# Minibinder variants against peptidylprolyl isomerase

The target is peptidylprolyl isomerase from Sphingobacterium.

Target sequence: MINICLLAVTLLSISCQSNISNLKTKDYQAISNRDTAYLRLTKHDNFFYGHYLVNYGGSSKDSGEIRGNILGDTLKGDYFYYPRSGGVKKRSPFALLQKGSTLKLGTGSVMSFMDIPYYSPSIPINYDDVKFIFHEITTKN

Starting binder sequence: QSLEVRAYLPFEDENLDKVADYVKEKGAKTKEDVRKVLEEIYKALGFHITSERVKNAITDDIYKYYLSKQ

The two are predicted to dock like this:
Amino acid sequence: MINICLLAVTLLSISCQSNISNLKTKDYQAISNRDTAYLRLTKHDNFFYGHYLVNYGGSSKDSGEIRGNILGDTLKGDYFYYPRSGGVKKRSPFALLQKGSTLKLGTGSVMSFMDIPYYSPSIPINYDDVKFIFHEITTKN
Amino acid sequence: QSLEVRAYLPFEDENLDKVADYVKEKGAKTKEDVRKVLEEIYKALGFHITSERVKNAITDDIYKYYLSKQ
Repeated sequence: MINICLLAVTLLSISCQSNISNLKTKDYQAISNRDTAYLRLTKHDNFFYGHYLVNYGGSSKDSGEIRGNILGDTLKGDYFYYPRSGGVKKRSPFALLQKGSTLKLGTGSVMSFMDIPYYSPSIPINYDDVKFIFHEITTKN
Repeated sequence: QSLEVRAYLPFEDENLDKVADYVKEKGAKTKEDVRKVLEEIYKALGFHITSERVKNAITDDIYKYYLSKQ
């Protein structure tokens, strides 16, 4: 009757602290033509992190981690991902504009510094005609 | 705290040698020199880090790595 979970529960009392980050975590979906994008986003006051996956026509996907900083309604950072083509992990700039309950995925002019890609500060990031507009979804698991 | 530093950190392990080379190219000798170089990098990449504690933690990590390369 007694199992090892009772001893593990006392040793895992610190795990209760991880529940706070789950309250800040939301799941989003965006659909454009045959492509579906999933975003799991954890926001703090000044920074964010999460996961971003794009399913292209149901046959291939990019997937990976996002992270960056928050200034006002803008989330800007990086997407570190395993590309649909396979091969080594890649990196691209990542920018979201919060608009009410939605998030618009921006597109900018990509430049490079020390092999780190970033959006040019000289050209505004386009949030007006975007491929993906994320809406919050409820994920049962 | 480590989650916050990681979220702001523009450098993966693959970038550290290039960062160290850039720091050396700029003639950095002290931790404060490294801080100034990193601020240039943040500005170029469009990173806006408001927490001085986070900036100091990144500077300390990069400076330690830079010294290990000398």

All structures and binding effects here are model predictions, so experiments might show something different.

## p.Leu3Ile/p.Lys18Gly

Problem: The starting design is the first reference. Its Leu3, in helix 1, grazes target Phe47 and Tyr49, while its Lys18, in helix 2, packs against target Asp115 and forms a salt bridge with it. Is p.Leu3Ile/p.Lys18Gly bad news for binding?

Solution: No, the prediction is neutral, and the reference stays. Ile3 rests against target Tyr49, while Gly18 loses the salt bridge and only brushes target Met114. Either the bridge contributes little or the new packing offsets its loss.

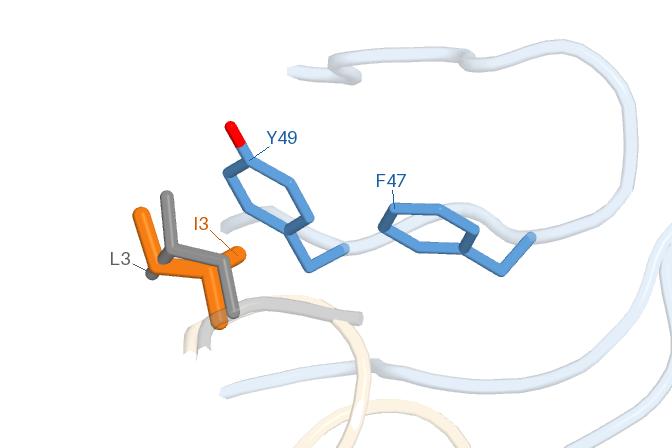
The p.Leu3Ile edit, with the old side chain in gray, the new one in orange, and target Phe47 and Tyr49 in blue. Dashes in these pictures mark polar contacts in a single prediction; the description keeps to bonds found in a majority of the models.

## p.Lys18Asp

Problem: This edit reverses the charge of binder Lys18, the partner of target Asp115. With p.Lys18Asp, is binding tightened or loosened?

Solution: Seemingly neither, in the model. Asp18 sits near the like charge of target Asp115, and binder Leu3 gains packing against target Tyr49. Since both glycine and aspartate are tolerated, the salt bridge looks dispensable.

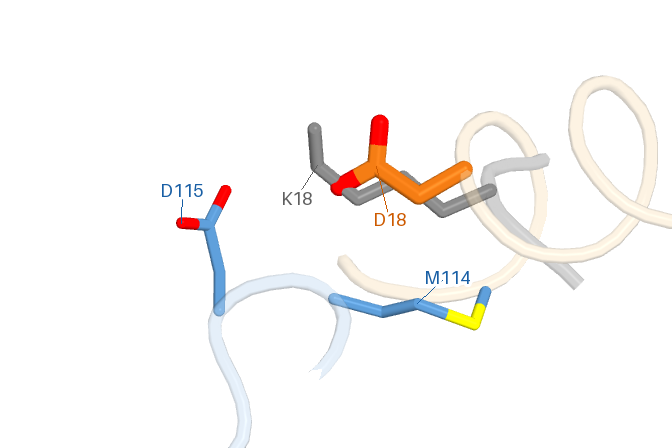
The p.Lys18Asp edit beside target Met114 and Asp115.

## p.Asn15Lys

Problem: Binder Asn15, in helix 2, hydrogen-bonds to target Arg91 and lies against target Ile116. Does the p.Asn15Lys variant bind more tightly than the reference?

Solution: No, predicted binding is weaker. The model cannot place this variant reliably, so its contacts are unknown. A longer, positive side chain plausibly makes a poor partner for the target's arginine.

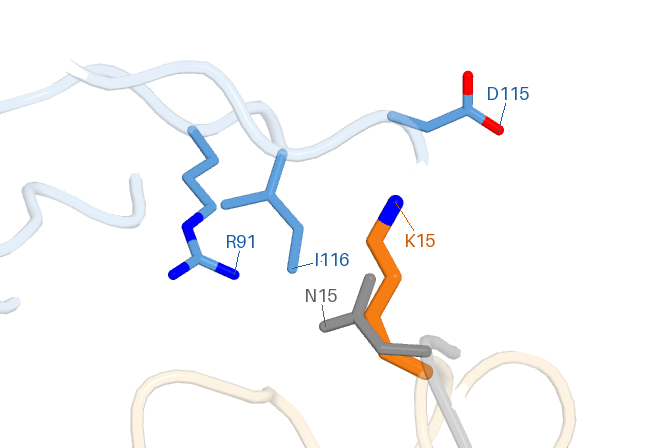
The p.Asn15Lys edit with target Arg91, Asp115 and Ile116.

## p.Phe11Tyr/p.Ile41Phe

Problem: Binder Phe11, in a loop, rests on target Ile116, and binder Ile41, in helix 3, meets target Phe113 and Met114. Is binding worse or better with p.Phe11Tyr/p.Ile41Phe?

Solution: Much worse, by prediction. No trustworthy arrangement of the complex emerges. Both edits add bulk at a hydrophobic patch and may crowd it, but neither can be blamed individually.

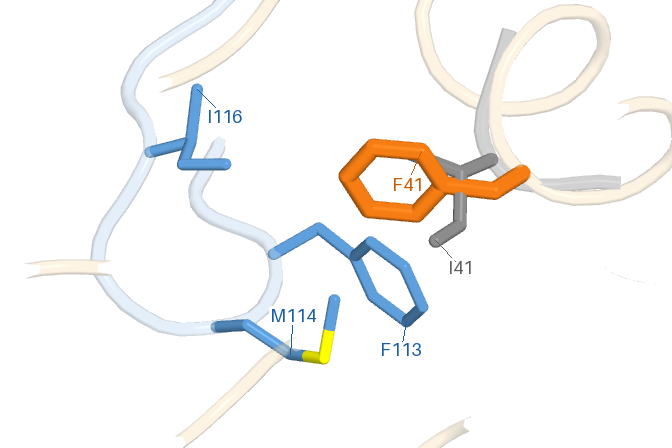
The p.Ile41Phe edit with target Phe113, Met114 and Ile116.

## p.Tyr22Leu

Problem: Binder Tyr22, in helix 2, lies against target Phe113 and Met114. If we make p.Tyr22Leu, do we lose affinity?

Solution: No, predicted affinity is kept, and the reference stands. Leu22 retains the contact with target Met114 but not Phe113, and binder Leu3 picks up target Tyr49. A smaller hydrophobic side chain appears sufficient here.

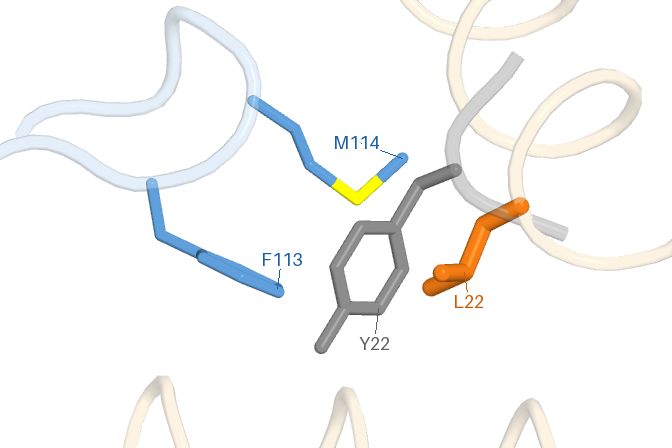
The p.Tyr22Leu edit beside target Phe113 and Met114.

## p.Arg6Trp/p.Tyr8Met

Problem: In helix 1, binder Arg6 forms a salt bridge with target Glu65 and a backbone hydrogen bond with target Arg67, whose positive charge is close by. Binder Tyr8 contacts target Asn46, Phe47 and Asn69 and hydrogen-bonds to the Asn46 backbone. Is p.Arg6Trp/p.Tyr8Met bad news for binding?

Solution: No, good news: predicted binding rises sharply, and this variant becomes the reference. Trp6 keeps the backbone bond and lies against target Tyr49 and Arg67, while binder Leu3 also meets Tyr49. Met8 preserves the tyrosine's packing partners without its hydrogen bond. Relief of charge repulsion or a better fit by flexible methionine could help, but this variant cannot separate them.

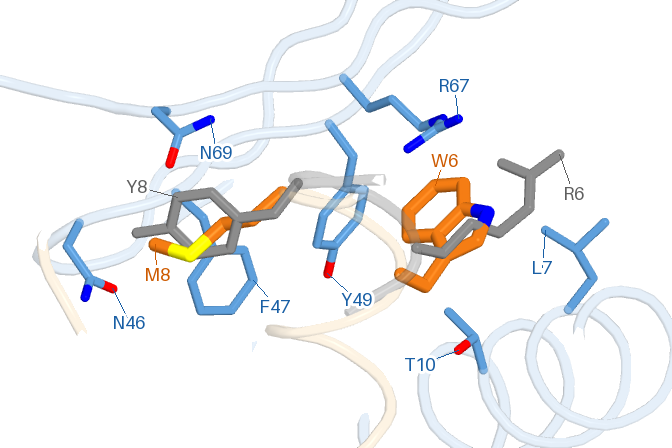
The p.Arg6Trp/p.Tyr8Met edits among target residues including Asn46, Phe47, Tyr49, Arg67 and Asn69.

## p.Ala7Val

Problem: Binder Ala7, in helix 1, sits against target Phe47 and shares a backbone-to-backbone hydrogen bond with target Gly68. With p.Ala7Val, is binding tightened or loosened?

Solution: Greatly loosened, by the look of the prediction. Val7 touches target Phe47 and Tyr49, but binder Trp6 loses its packing against Tyr49. With the two backbones so close, there is probably too little room for a branched side chain.

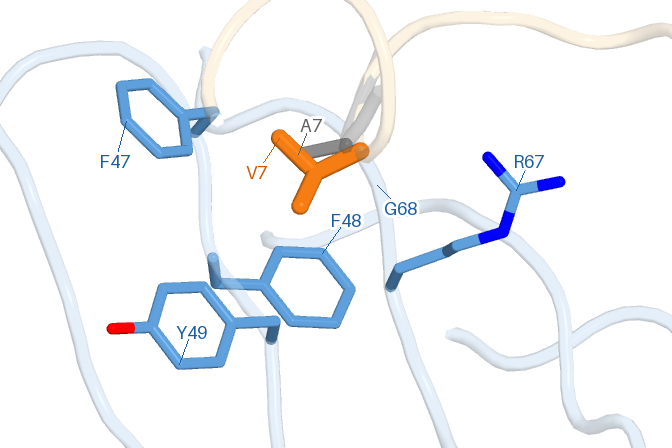
The p.Ala7Val edit with target Phe47, Phe48, Tyr49, Arg67 and Gly68.

## p.Ala44Ile

Problem: Binder Ala44, in helix 3, contacts target Phe113. Does the p.Ala44Ile variant bind more tightly than the reference?

Solution: Yes, it is predicted to bind more tightly and becomes the reference. Ile44 has the same partner, target Phe113, and its larger hydrophobic side chain likely covers more of the ring than a methyl group can.

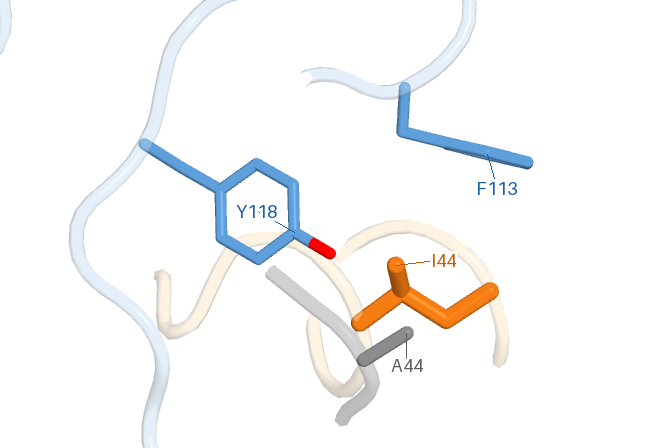
The p.Ala44Ile edit beside target Phe113 and Tyr118.

## p.Trp6Arg

Problem: In this reference, binder Trp6 touches target Val9, Ser13, Tyr49 and Arg67, with a backbone hydrogen bond to Arg67. Is binding worse or better with p.Trp6Arg, which restores the starting residue?

Solution: Neither; computed binding is about unchanged, and Trp6 stays. Arg6 keeps only the backbone bond. Binder Leu3 also loses its packing against target Phe47, and binder Glu4 its hydrogen bond to target Asn46. Tolerance of this reversal suggests that Met8 supplies much of the earlier paired gain.

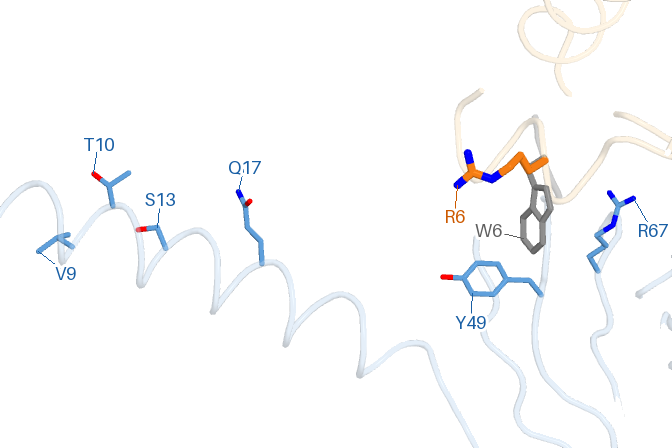
The p.Trp6Arg edit among target residues including Val9, Ser13, Tyr49 and Arg67.

## p.Ala7Met

Problem: Binder Ala7 still nestles against target Phe47, its backbone bonded to that of target Gly68. If we make p.Ala7Met, do we lose affinity?

Solution: Yes, predicted affinity falls steeply. The binder shifts, and Met7 finds no lasting partner. Binder Leu3 leaves target Phe47 and Tyr49, and binder Glu4 loses its bond to target Asn46. Both branched valine and flexible methionine fare badly, which points to size as the difficulty.

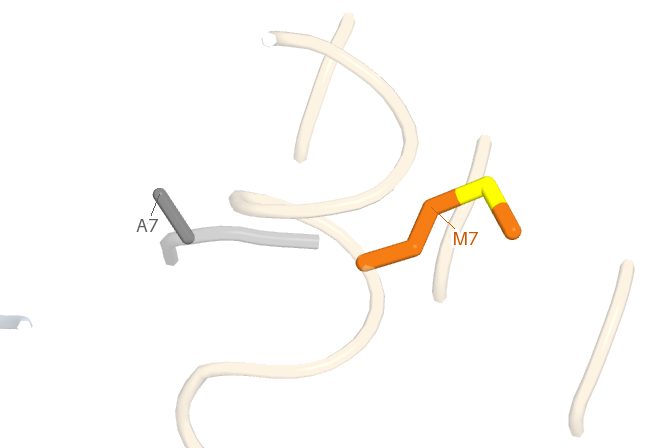
The p.Ala7Met edit, with the old binder overlaid on the new pose and no target residue near enough to draw.

## p.Ser2Asp

Problem: Binder Ser2, early in helix 1, rests against target Leu12. Is p.Ser2Asp bad news for binding?

Solution: No, the modelled effect is neutral. Asp2 makes no persistent contact with the target, which suggests that the serine's contact adds little.

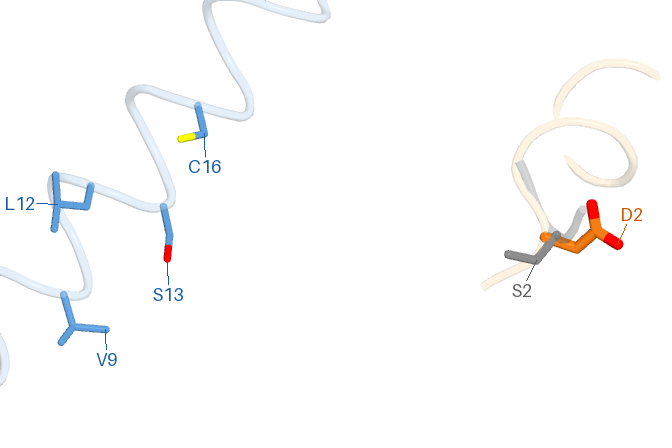
The p.Ser2Asp edit with target Val9, Leu12, Ser13 and Cys16.

## p.Phe47Val

Problem: The binder has its own Phe47, a loop residue that only skims target Asp78 and Arg91. With p.Phe47Val, is binding tightened or loosened?

Solution: Tightened, according to the model, and this variant becomes the reference. Val47 merely brushes target Asn69, while binder Met8 gains a backbone hydrogen bond with that residue. Binder Leu3 loses its packing against target Phe47, and binder Glu4 its bond to target Asn46. Valine's own contacts do not explain the gain, though a smaller residue may let its neighbours settle better.

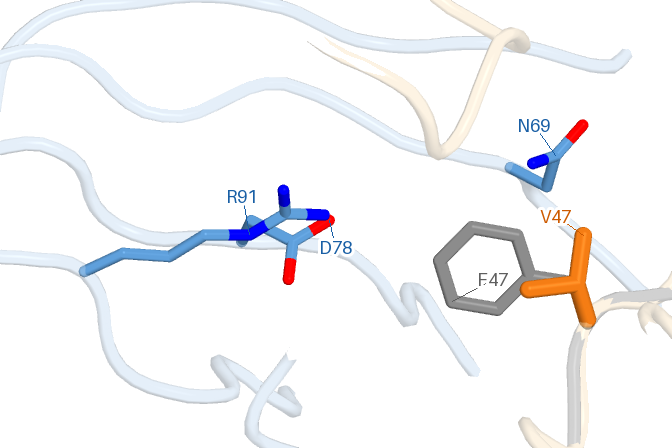
The binder's p.Phe47Val edit with target Asn69, Asp78 and Arg91.

## p.Glu12Met

Problem: Binder Glu12, in a loop, forms a salt bridge with target Arg67 and lies against target Phe80. Does the p.Glu12Met variant bind more tightly than the reference?

Solution: No, predicted binding is far weaker. The binder shifts, leaving Met12 in faint contact with target Cys5 and Arg67. Binder Phe11 loses target Ile116, and binder Gly46 and Thr50 lose hydrogen bonds to target Lys76 and Asn46, respectively. New contacts from binder Leu3, Glu4 and Pro10 do not compensate. The glutamate probably helps hold the binder in position.

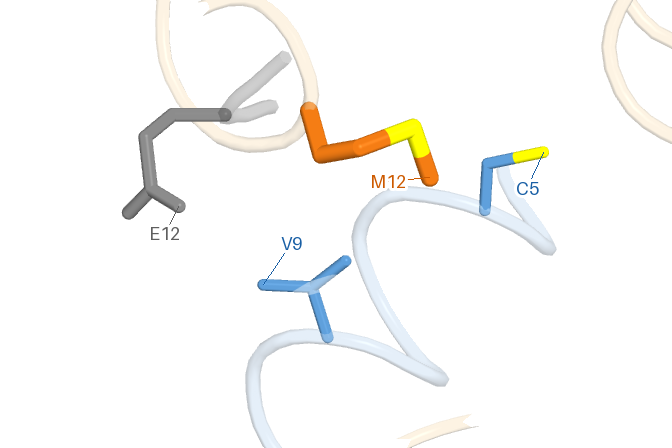
The p.Glu12Met edit with target Cys5 and Val9, the old binder overlaid on the new pose.

## p.Pro10Leu/p.Thr50Met

Problem: In the binder's loops, Pro10 makes a backbone hydrogen bond with target Arg91, and Thr50 hydrogen-bonds to target Asn46. Is binding worse or better with p.Pro10Leu/p.Thr50Met?

Solution: Far worse, as computed. Leu10 keeps the backbone bond, but Met50 has no stable partner. Binder Met8 and Gly46 lose backbone bonds with target Asn69 and Lys76, while binder Asn15 and His48 gain hydrogen bonds with target Met114 and Asn69. Losing proline's rigidity, threonine's hydroxyl or both may be responsible.

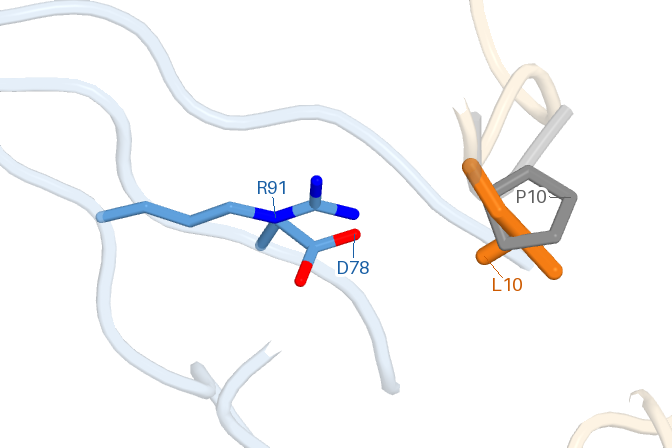
The p.Pro10Leu edit beside target Asp78 and Arg91.

## p.Glu12Pro/p.Arg53Glu

Problem: Binder Glu12 pairs with target Arg67 and touches target Phe80, whereas binder Arg53, in helix 4, has no regular target contact. If we make p.Glu12Pro/p.Arg53Glu, do we lose affinity?

Solution: Yes, predicted affinity falls. Pro12 still meets target Phe80 but cannot form the salt bridge, and Glu53 remains without a target partner. The missing bridge is a likely cause, as with methionine, although the charge reversal in helix 4 may contribute.

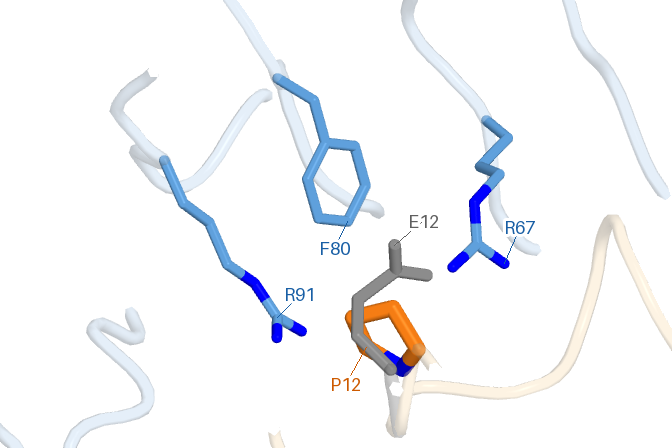
The p.Glu12Pro edit with target Arg67, Phe80 and Arg91.

## p.Trp6Tyr/p.Tyr22Phe

Problem: Binder Trp6 lies against target Tyr49 and Arg67, with a backbone bond to the latter, and binder Tyr22 contacts target Phe113 and Met114. Is p.Trp6Tyr/p.Tyr22Phe bad news for binding?

Solution: No, predicted binding holds about level. Tyr6 keeps its interactions with target Arg67 and trades packing against target Tyr49 for a hydrogen bond to target Glu65. Phe22 retains only target Phe113. Both positions again appear permissive.

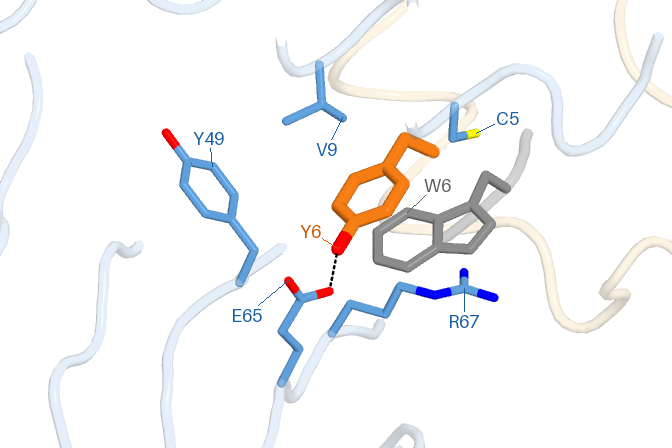
The p.Trp6Tyr edit among target residues including Tyr49, Glu65 and Arg67.

## p.Ile44Glu

Problem: Binder Ile44, in helix 3, rests on target Phe113. With p.Ile44Glu, is binding tightened or loosened?

Solution: Seemingly neither, by prediction, so Ile44 stays. Glu44 lies against target Phe113 and Tyr118 and hydrogen-bonds to the tyrosine. Its methylene groups may stand in for isoleucine while its charged tip finds a polar partner. Reaching farther than alanine seems to matter more than being wholly hydrophobic.

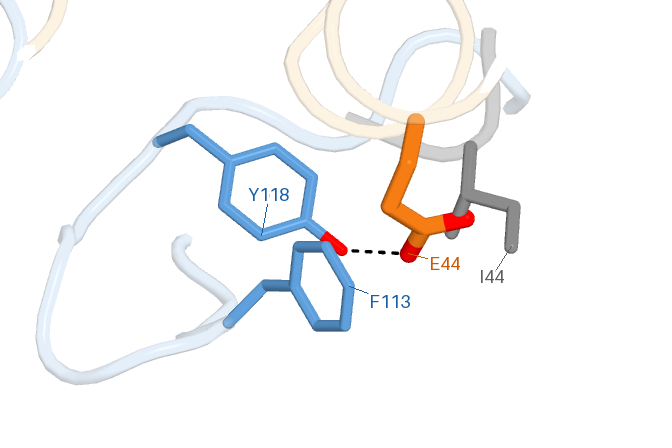
The p.Ile44Glu edit beside target Phe113 and Tyr118.

## p.Lys43Arg

Problem: Binder Lys43, in helix 3, only just reaches target Pro121. Does the p.Lys43Arg variant bind more tightly than the reference?

Solution: No, modelled binding is essentially unchanged. Arg43 has the same marginal contact, although binder Leu3 gains packing against target Gln17 and Phe47. Exchanging positive side chains at the rim probably alters little.

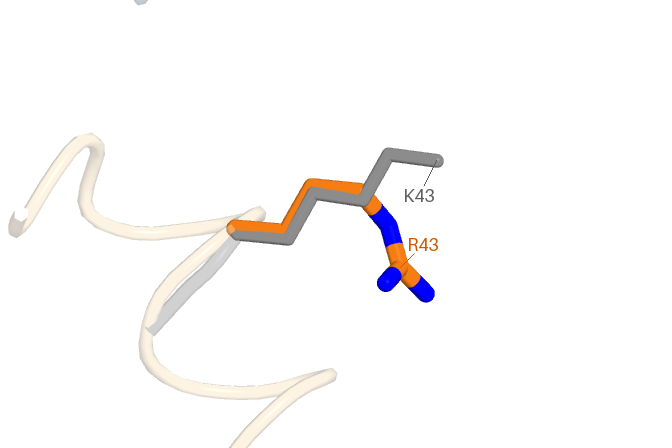
The p.Lys43Arg edit, with no target residue close enough to show.

## p.Glu4Trp/p.Asn15Asp

Problem: Binder Glu4, in helix 1, leans on target Phe47, while binder Asn15 hydrogen-bonds to target Arg91 and touches target Ile116. Is binding worse or better with p.Glu4Trp/p.Asn15Asp?

Solution: Much worse, in the prediction. Trp4 meets target His44 and Phe47, and Asp15 forms a salt bridge with target Arg91 while still touching Ile116. However, binder Ala7 and Met8 lose their backbone bonds with target Gly68 and Asn69, and Met8 leaves target Asn46. Disturbing helix 1 may outweigh the new contacts, though neither edit is tested alone.

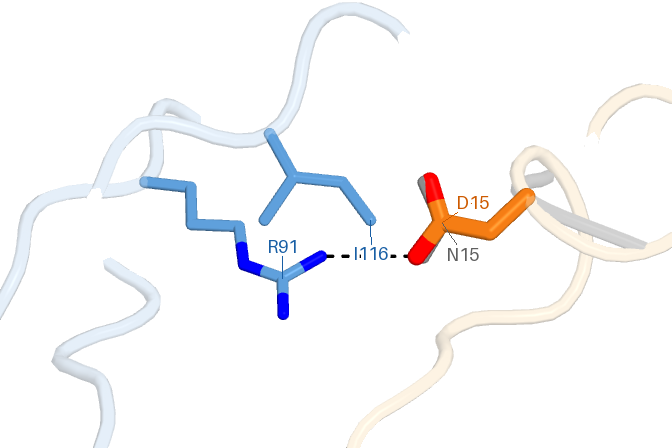
The p.Asn15Asp edit with target Arg91 and Ile116, the old binder overlaid on the new pose.

## p.Arg6Trp/p.Tyr8Met/p.Ala44Ile/p.Phe47Val

The best design in the series carries these four edits. It is predicted to bind far better than the starting design, and its interface is modelled with confidence.

Final binder sequence: QSLEVWAMLPFEDENLDKVADYVKEKGAKTKEDVRKVLEEIYKILGVHITSERVKNAITDDIYKYYLSKQ

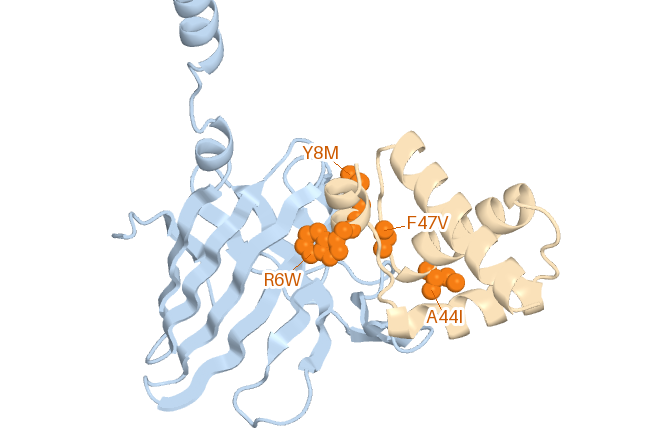
The whole final complex, with the target in pale blue, the binder in pale orange, and side chains that differ from the start as orange spheres.

## What this target wants from a binder

The predictions favor a binder whose helix 1 lies close along the target strand from Arg67 to Asn69, held by backbone hydrogen bonds. That fit goes with a small alanine at binder position 7 and a flexible methionine at position 8, both against target Phe47. Nearby, they favor binder Glu12 paired with target Arg67, and binder Asn15 bonded to target Arg91.

The target's hydrophobic patch of Phe113, Met114, Ile116 and Tyr118 is covered by binder Phe11, Val19, Tyr22, Ile41, Ile44 and Leu45. The predictions favor more reach than alanine at binder position 44, where isoleucine and glutamate fare alike. In the following loop, they prefer valine to phenylalanine at position 47. Binder positions 2, 3, 6, 18, 22 and 43 tolerate the replacements tried.

The predictions argue against enlarging binder Ala7, removing the charge of Glu12 or putting lysine at position 15. They also disfavor p.Phe11Tyr/p.Ile41Phe, p.Pro10Leu/p.Thr50Met and p.Glu4Trp/p.Asn15Asp, although each edit's share within those pairs is unresolved.